Swapping side chains on a minibinder for a core-binding domain protein

The starting design is a 79-residue minibinder set against a core-binding (CB) domain-containing protein from Bacillaceae. All structures and outcomes here come from computation, and real binding may differ.

Target: MSSYKECIYIAGHIRQDKQTKMWMYSIEAGVDLAGKRKRKIKRGFKTKTEAKHAMTLAIAKLEKEAITNSETEERSMLLGDYLNYWLKMYVVSNTTHNTYKGYERIIRVHLLPALGKISLEQITVRDIQNYYLKKLRPPGECTKEDDGLSAQSVKHHHRVLCKALNDAVDWEFIDKM

Starting design: SPDEAGVDRAYQWPLRRQLRRVRRELARRGLDPRAVSFAEVYAEMGPPEPGSQPLLHPRRLFRRVLRIALRIARAAAAQ

Structure prediction before any mutation:
Amino acid sequence: MSSYKECIYIAGHIRQDKQTKMWMYSIEAGVDLAGKRKRKIKRGFKTKTEAKHAMTLAIAKLEKEAITNSETEERSMLLGDYLNYWLKMYVVSNTTHNTYKGYERIIRVHLLPALGKISLEQITVRDIQNYYLKKLRPPGECTKEDDGLSAQSVKHHHRVLCKALNDAVDWEFIDKM
Amino acid sequence: SPDEAGVDRAYQWPLRRQLRRVRRELARRGLDPRAVSFAEVYAEMGPPEPGSQPLLHPRRLFRRVLRIALRIARAAAAQ
């Protein structure tokens, strides 16, 4: 288990009992001193809205009983989570369909597998340069088409990644690159 | 789905950062910064919607989070 600073989770689920049609919530509230998972469960809500309201209040109470939330906030957001957000919330609505498809392919096929698990706040110029070196065709090889990517293709990947990261700075997902 | 969970995690991040700033503003106004939880703010904001310009503009996001937080904190102070 992580440190106690990470035991306060804002994670809740709302479900409907298939037989009674009544709603319930379940909150993951961390781990107790004995190492068992803490859960708070309430059943018997007539509507989803009532269950959701009750869950919100229960989570809010837990949050207010903890120490200041500055120590319980998520430590990092993954680059992959941000890139998927950027695609779905910005790119899809602000570019042509063909541009979106091009960006989506680069992100899904190339950027996520290589860089997606790096923290958005911790990614460095070195991480990005190492990625480009791995994608480029090895020096001195002039063989089949499966030898890696052209410099022009890697430059296009660079422009896509930089555009997304500049937006992250502008939107204050991160402070400054 | 993992894709939706990742999008939601990314959506929550700027909200949490803005709530930290809003809590400092509450304190400056003499309101209790601990009266407002992230869960209450998230419930009011709702799930992310594609192309939502207010979520892409930090000043507009700050204003919306501040409006929600002021309502909650003022209600708590009146009790």
């Amino acid at each position: 288990m992580s440190s106690y600073k990470e035991c306060i989770y804002i994670a809740g689920h709302i479900r409907q009992d298939k037989q009674t049609k009544m709603w319930m919530y379940s909150i993951e509230a961390g781990v107790d001193l004995a190492g068992k998972r803490k859960r708070k469960i309430k059943r018997g809500f007539k509507t989803k809205t009532e269950a959701k309201h009750a869950m919100t209040l229960a989570i809010a109470k837990l949050e207010k009983e903890a120490i200041t939330n500055s120590e319980t906030e998520e430590r990092s957001m993954l680059l992959g989570d941000y890139l998927n957000y950027w695609l779905k919330m910005y790119v899809v609505s602000n570019t042509t369909h063909n541009t979106y498809k091009g960006y989506e392919r680069i992100i899904r096929v190339h950027l996520l597998p290589a860089l997606g698990k790096i923290s958005l706040e911790q990614i460095t110029v070195r991480d990005i340069q190492n990625y480009y070196l791995k994608k480029l065709r090895p020096p001195g090889e002039c063989t089949k088409e499966d030898d890696g990517l052209s410099a022009q293709s890697v430059k296009h990947h660079h422009r896509v990644l930089c555009k997304a990261l500049n937006d992250a700075v502008d939107w204050e997902f991160i402070d400054k690159m | 789905s993992p894709d939706e969970a990742g999008v939601d995690r990314a959506y929550q991040w700027p909200l949490r950062r803005q709530l930290r700033r809003v809590r400092r503003e509450l304190a400056r106004r003499g309101l209790d910064p601990r009266a407002v939880s992230f869960a209450e703010v998230y419930a009011e904001m709702g799930p992310p919607e594609p192309g939502s310009q207010p979520l892409l503009h930090p000043r507009r996001l700050f204003r919306r989070v501040l409006r929600i937080a002021l309502r909650i904190a003022r209600a708590a102070a009146a009790q």

The binder's first helix lies across the target's Asp81, Tyr85 and Phe173. Its second helix meets the target around Glu63, while a loop and the start of its third helix reach Met89 and Trp171. Each candidate is compared with the working design, the best so far.

Problem. Pro58, in the binder's third helix, rests on the target's Trp171 and Glu172. Does Pro58 to Ala make a better predicted binder?

Solution. No, a far worse one, with no reliable pose. Proline's ring probably both fits against the tryptophan and stiffens the backbone. Pro58 stays.

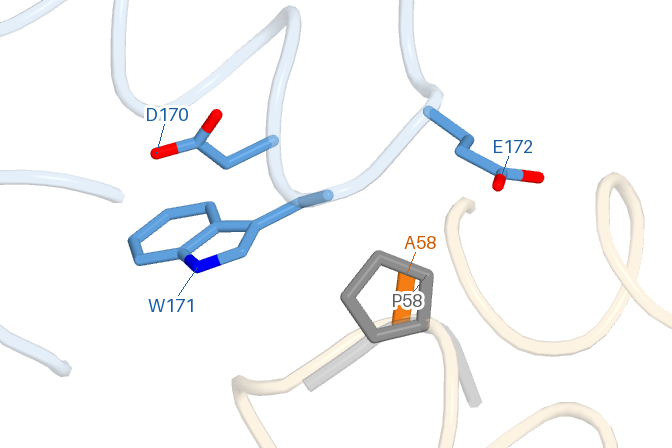
Pro58 to Ala near target Trp171 and Glu172, with the old side chain gray, the new one orange and target residues blue. The close-ups each come from a single predicted structure, whose polar contacts are dashed; the text follows the consensus of the predictions, so the two can differ.

Problem. In the binder's second helix, Glu40 touches target Ala60 and forms a salt bridge with Lys64, while Ala43 grazes Thr56. With Glu40 to Ala and Ala43 to Leu, is predicted binding tightened or loosened?

Solution. Loosened, so both swaps are dropped. The binder shifts, Ala40 finds no steady partner, Leu43 only brushes target Ile10, and the binder's Ala35 loses its hydrogen bond to Lys64. Either lost charge or added bulk could be responsible.

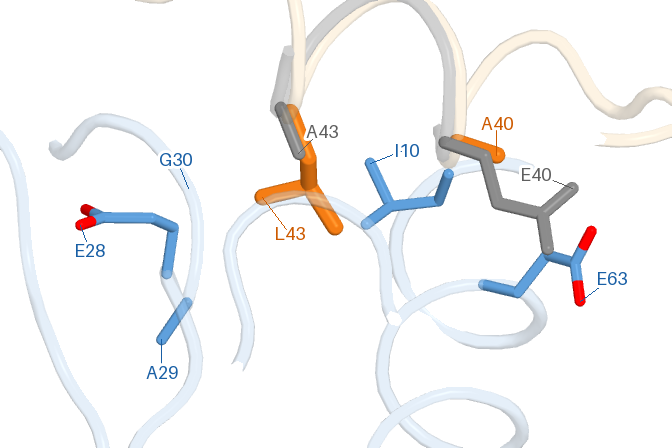
Glu40 to Ala and Ala43 to Leu near target Ile10 and Glu63, with the old binder overlaid on the new pose.

Problem. The binder's Arg16, in the first helix, skims target Ile10 and Glu63, and its loop residue Pro50 skims Lys88 and Met89. Judge Arg16 to Met with Pro50 to Ala: does predicted binding drop?

Solution. Yes, steeply, and no dependable pose emerges. Such faint contacts do not explain the loss, and neither swap is kept.

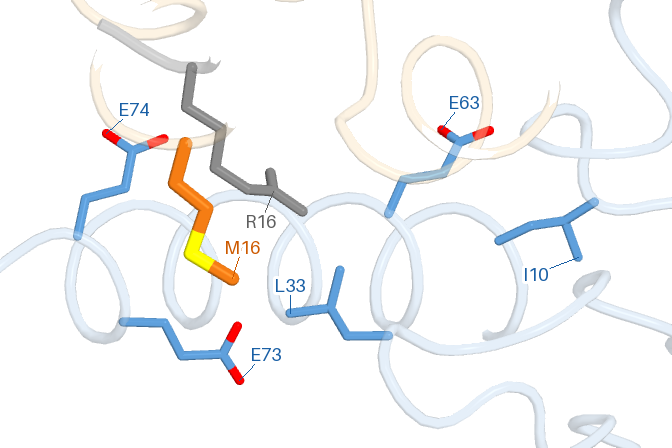
Arg16 to Met near target Ile10 and Glu63.

Problem. Take the binder's Pro50 alone, with its light touch on target Lys88 and Met89. Is the Pro50 to Glu candidate expected to bind better than the working design?

Solution. Yes, it is the better predicted binder and becomes the working design. Glu50 lies against target Val92, and the binder's Gln53 gains a hydrogen bond to Asn94. A longer side chain and freer backbone may help the loop settle.

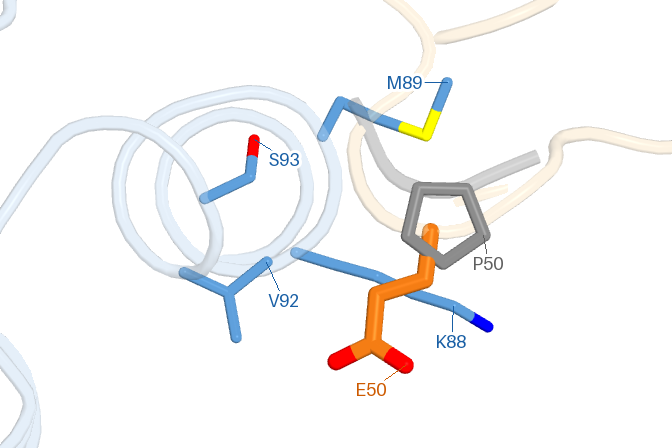
Pro50 to Glu near target Lys88, Met89 and Val92.

Problem. The binder's Arg9, in the first helix, forms a salt bridge with target Asp81, and its loop residue Leu56 nestles against Tyr85, Tyr90 and Trp171. Is Arg9 to Glu with Leu56 to Ile a predicted improvement?

Solution. No, it is a large step backward, without a trustworthy pose. Glutamate may repel Asp81, and isoleucine's early branch may fit the aromatic rings poorly, but the effects cannot be separated. Both are discarded.

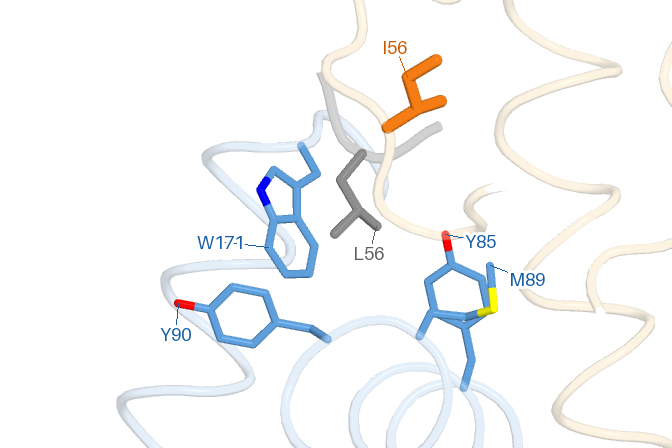
Leu56 to Ile near target Tyr85, Tyr90 and Trp171, overlaid on the earlier pose.

Problem. Pro14, within the binder's first helix, leans on target Phe173. Is the Pro14 to Val candidate predicted to bind worse?

Solution. No, far better, and Val14 is carried forward. It touches both Tyr85 and Phe173 and restores the backbone NH that proline lacks, probably steadying the helix. The binder's Glu4 gains a salt bridge to target Lys88 and Pro2 meets Asn84, though Trp13 loses its hydrogen bond to the Phe173 backbone.

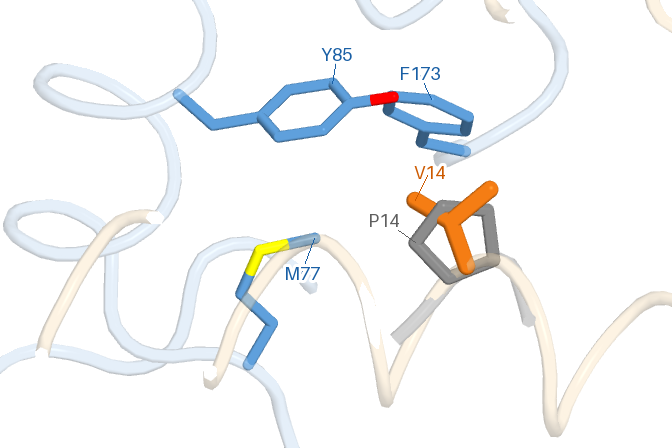
Pro14 to Val near target Tyr85 and Phe173.

Problem. Gln12, in the binder's first helix, has no lasting target contact. Does Gln12 to Arg make a better predicted binder?

Solution. No, it is about the same. The pose moves, but arginine finds no steady partner either, so Gln12 remains.

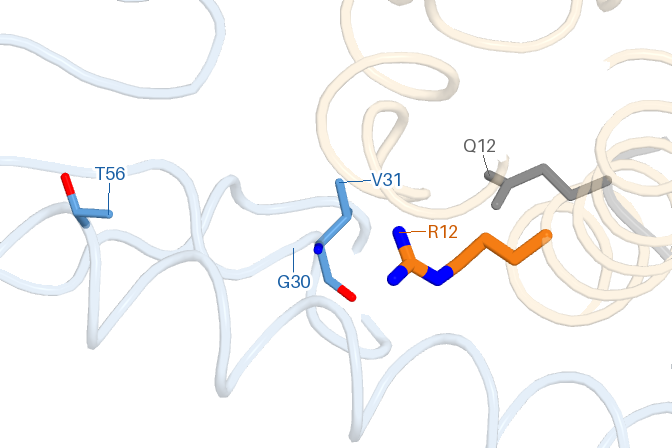
Gln12 to Arg near target Gly30, Val31 and Thr56.

Problem. The binder's Arg9 lies against target Asp81 and pairs with its charge. With Arg9 to Gln, is modelled binding tightened or loosened?

Solution. Greatly loosened, so Arg9 stays. Glutamine hardly reaches Asp81, which suggests that a shorter, neutral side chain cannot replace the salt bridge.

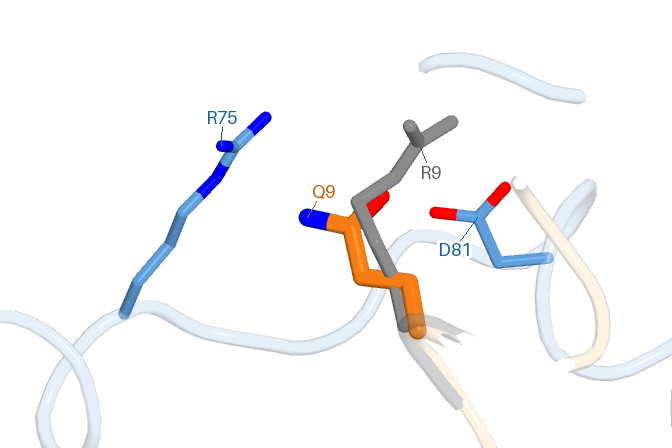
Arg9 to Gln near target Arg75 and Asp81, with the old binder overlaid on the new pose.

Problem. The binder's Gly6, in the first helix, just brushes target Asp81, and its loop residue His57 has no stable contact. Judge Gly6 to Ser with His57 to Asp: does predicted binding drop?

Solution. No, it climbs, and both swaps join the working design. Ser6 hydrogen-bonds to target Asp81 and Asn84, while Asp57 has no steady partner. The hydroxyl is a plausible cause, though neither swap is tested alone.

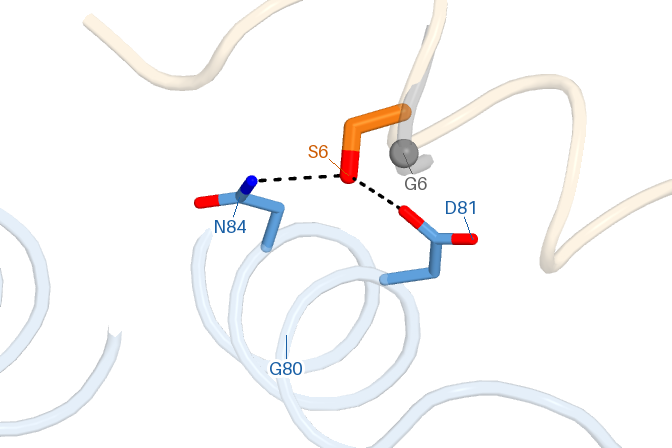
Gly6 to Ser near target Asp81 and Asn84.

Problem. Ala10, in the binder's first helix, sits against target Met77, Asp81 and Tyr85. Should we expect Ala10 to Leu to bind better than the working design?

Solution. No, it is a much poorer predicted binder, with no convincing pose. A space that suits a methyl group is probably too tight for leucine. Ala10 stays.

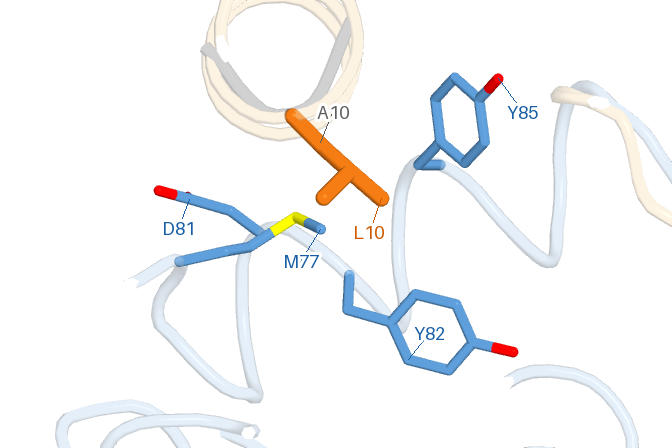
Ala10 to Leu near target Met77, Asp81 and Tyr85, overlaid on the earlier pose.

Problem. The binder's Asp8, in the first helix, makes no steady contact, while its Leu56 now rests on target Met89, Tyr90 and Trp171. Is Asp8 to Glu with Leu56 to Arg a predicted improvement?

Solution. No, it is a step backward and is set aside. Glu8 also lacks a partner. Arg56 keeps both aromatic contacts and hydrogen-bonds to Tyr90, but loses Met89. Charge may suit this greasy patch poorly, although Glu8 could contribute.

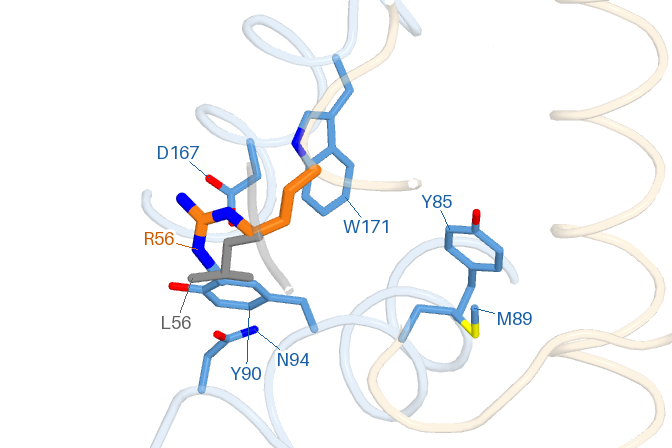
Leu56 to Arg near target Met89, Tyr90 and Trp171.

Problem. The binder's Arg9 pairs with target Asp81, and its Glu50 lies on Lys88 and Val92. Is Arg9 to Ala with Glu50 to Met predicted to bind worse?

Solution. Yes, far worse, and neither is kept. Ala9 loses Asp81, Met50 retains only Lys88, and the binder's Val14 and Pro2 shed contacts too. The missing salt bridge is a likely cause, but Met50 may share the blame.

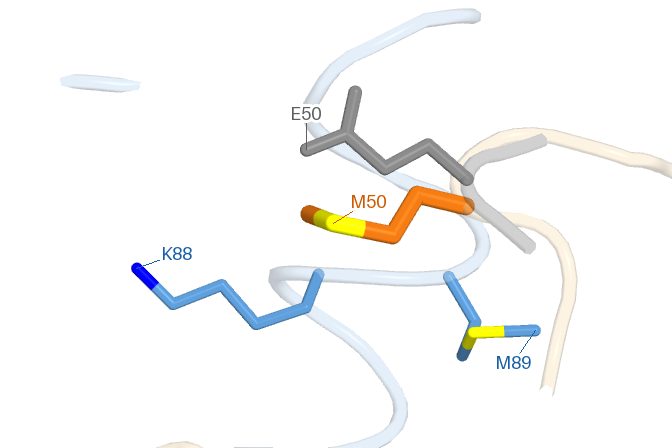
Glu50 to Met near target Lys88 and Met89, with the old binder overlaid on the new pose.

Problem. Arg20, in the binder's first helix, now only grazes target Glu74. Does Arg20 to Lys make a better predicted binder?

Solution. No, it is essentially no different, so Arg20 remains. Lysine forms a salt bridge with Glu74, but a pair exposed to water may be worth little.

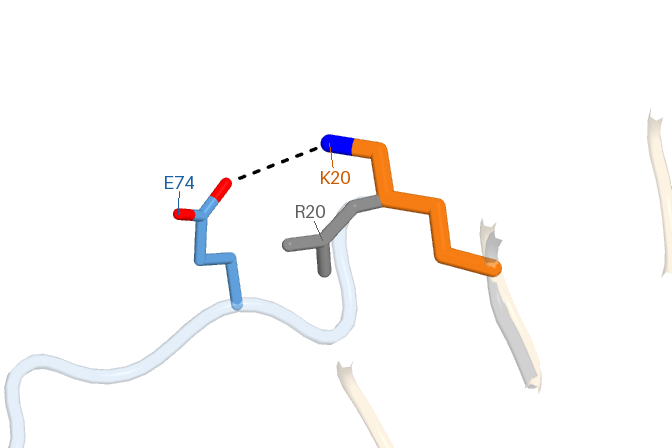
Arg20 to Lys near target Glu74, with the old binder overlaid on the new pose.

Problem. Arg17, in the binder's first helix, forms a salt bridge with target Glu121 and a hydrogen bond to the Glu172 backbone. With Arg17 to Asp, is predicted binding tightened or loosened?

Solution. Seemingly neither, and Arg17 is retained. Aspartate loses both interactions and merely brushes Glu172. The contacts do not explain this tolerance.

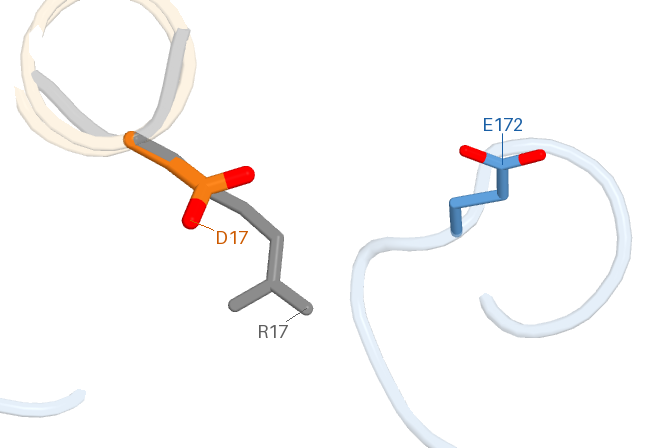
Arg17 to Asp near target Glu172, with the old binder overlaid on the new pose.

Problem. The binder's Arg9 still pairs with target Asp81, now with Ser6 alongside. Judge Arg9 to Gln in this setting: does predicted binding drop?

Solution. Yes, it drops, though less sharply than before, and Arg9 stays. Glutamine again scarcely meets Asp81. Ser6 settles against that aspartate and may partly compensate.

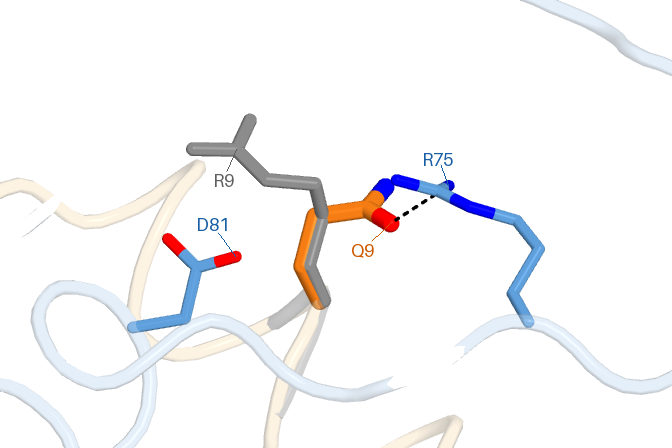
Arg9 to Gln near target Arg75 and Asp81, with the old binder overlaid on the new pose.

The best design carries Gly6 to Ser, Pro14 to Val, Pro50 to Glu and His57 to Asp. It is predicted to bind far better than the start, with a confidently modelled interface.

Final design: SPDEASVDRAYQWVLRRQLRRVRRELARRGLDPRAVSFAEVYAEMGPPEEGSQPLLDPRRLFRRVLRIALRIARAAAAQ

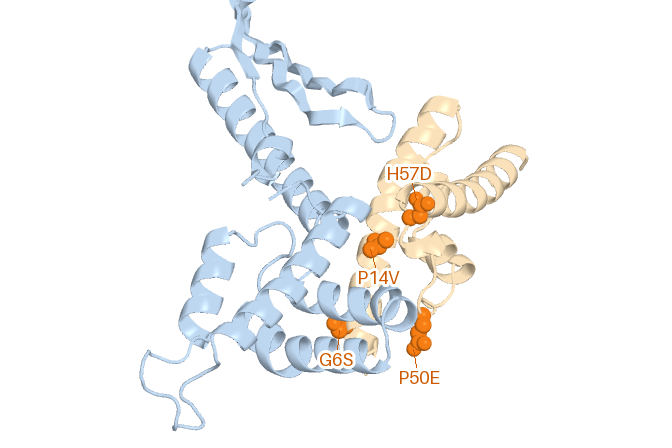
The final complex, with the target pale blue, the binder pale orange and changed side chains as orange spheres.

The predictions favor a first helix fitted closely to the target's Asp81, Tyr85 and Phe173: arginine at binder position 9 for the salt bridge, small alanine at 10 and hydrophobic valine at 14. Serine at 6, adopted together with aspartate at 57, supplies hydrogen bonds. Further along, they favor glutamate at 50 beside target Lys88 and Val92, and proline at 58 and probably leucine at 56 against Trp171. Binder positions 12, 17 and 20 tolerate the swaps tried. The predictions argue against removing the positive charge at 9, adding bulk at 10 or giving up the ring at 58.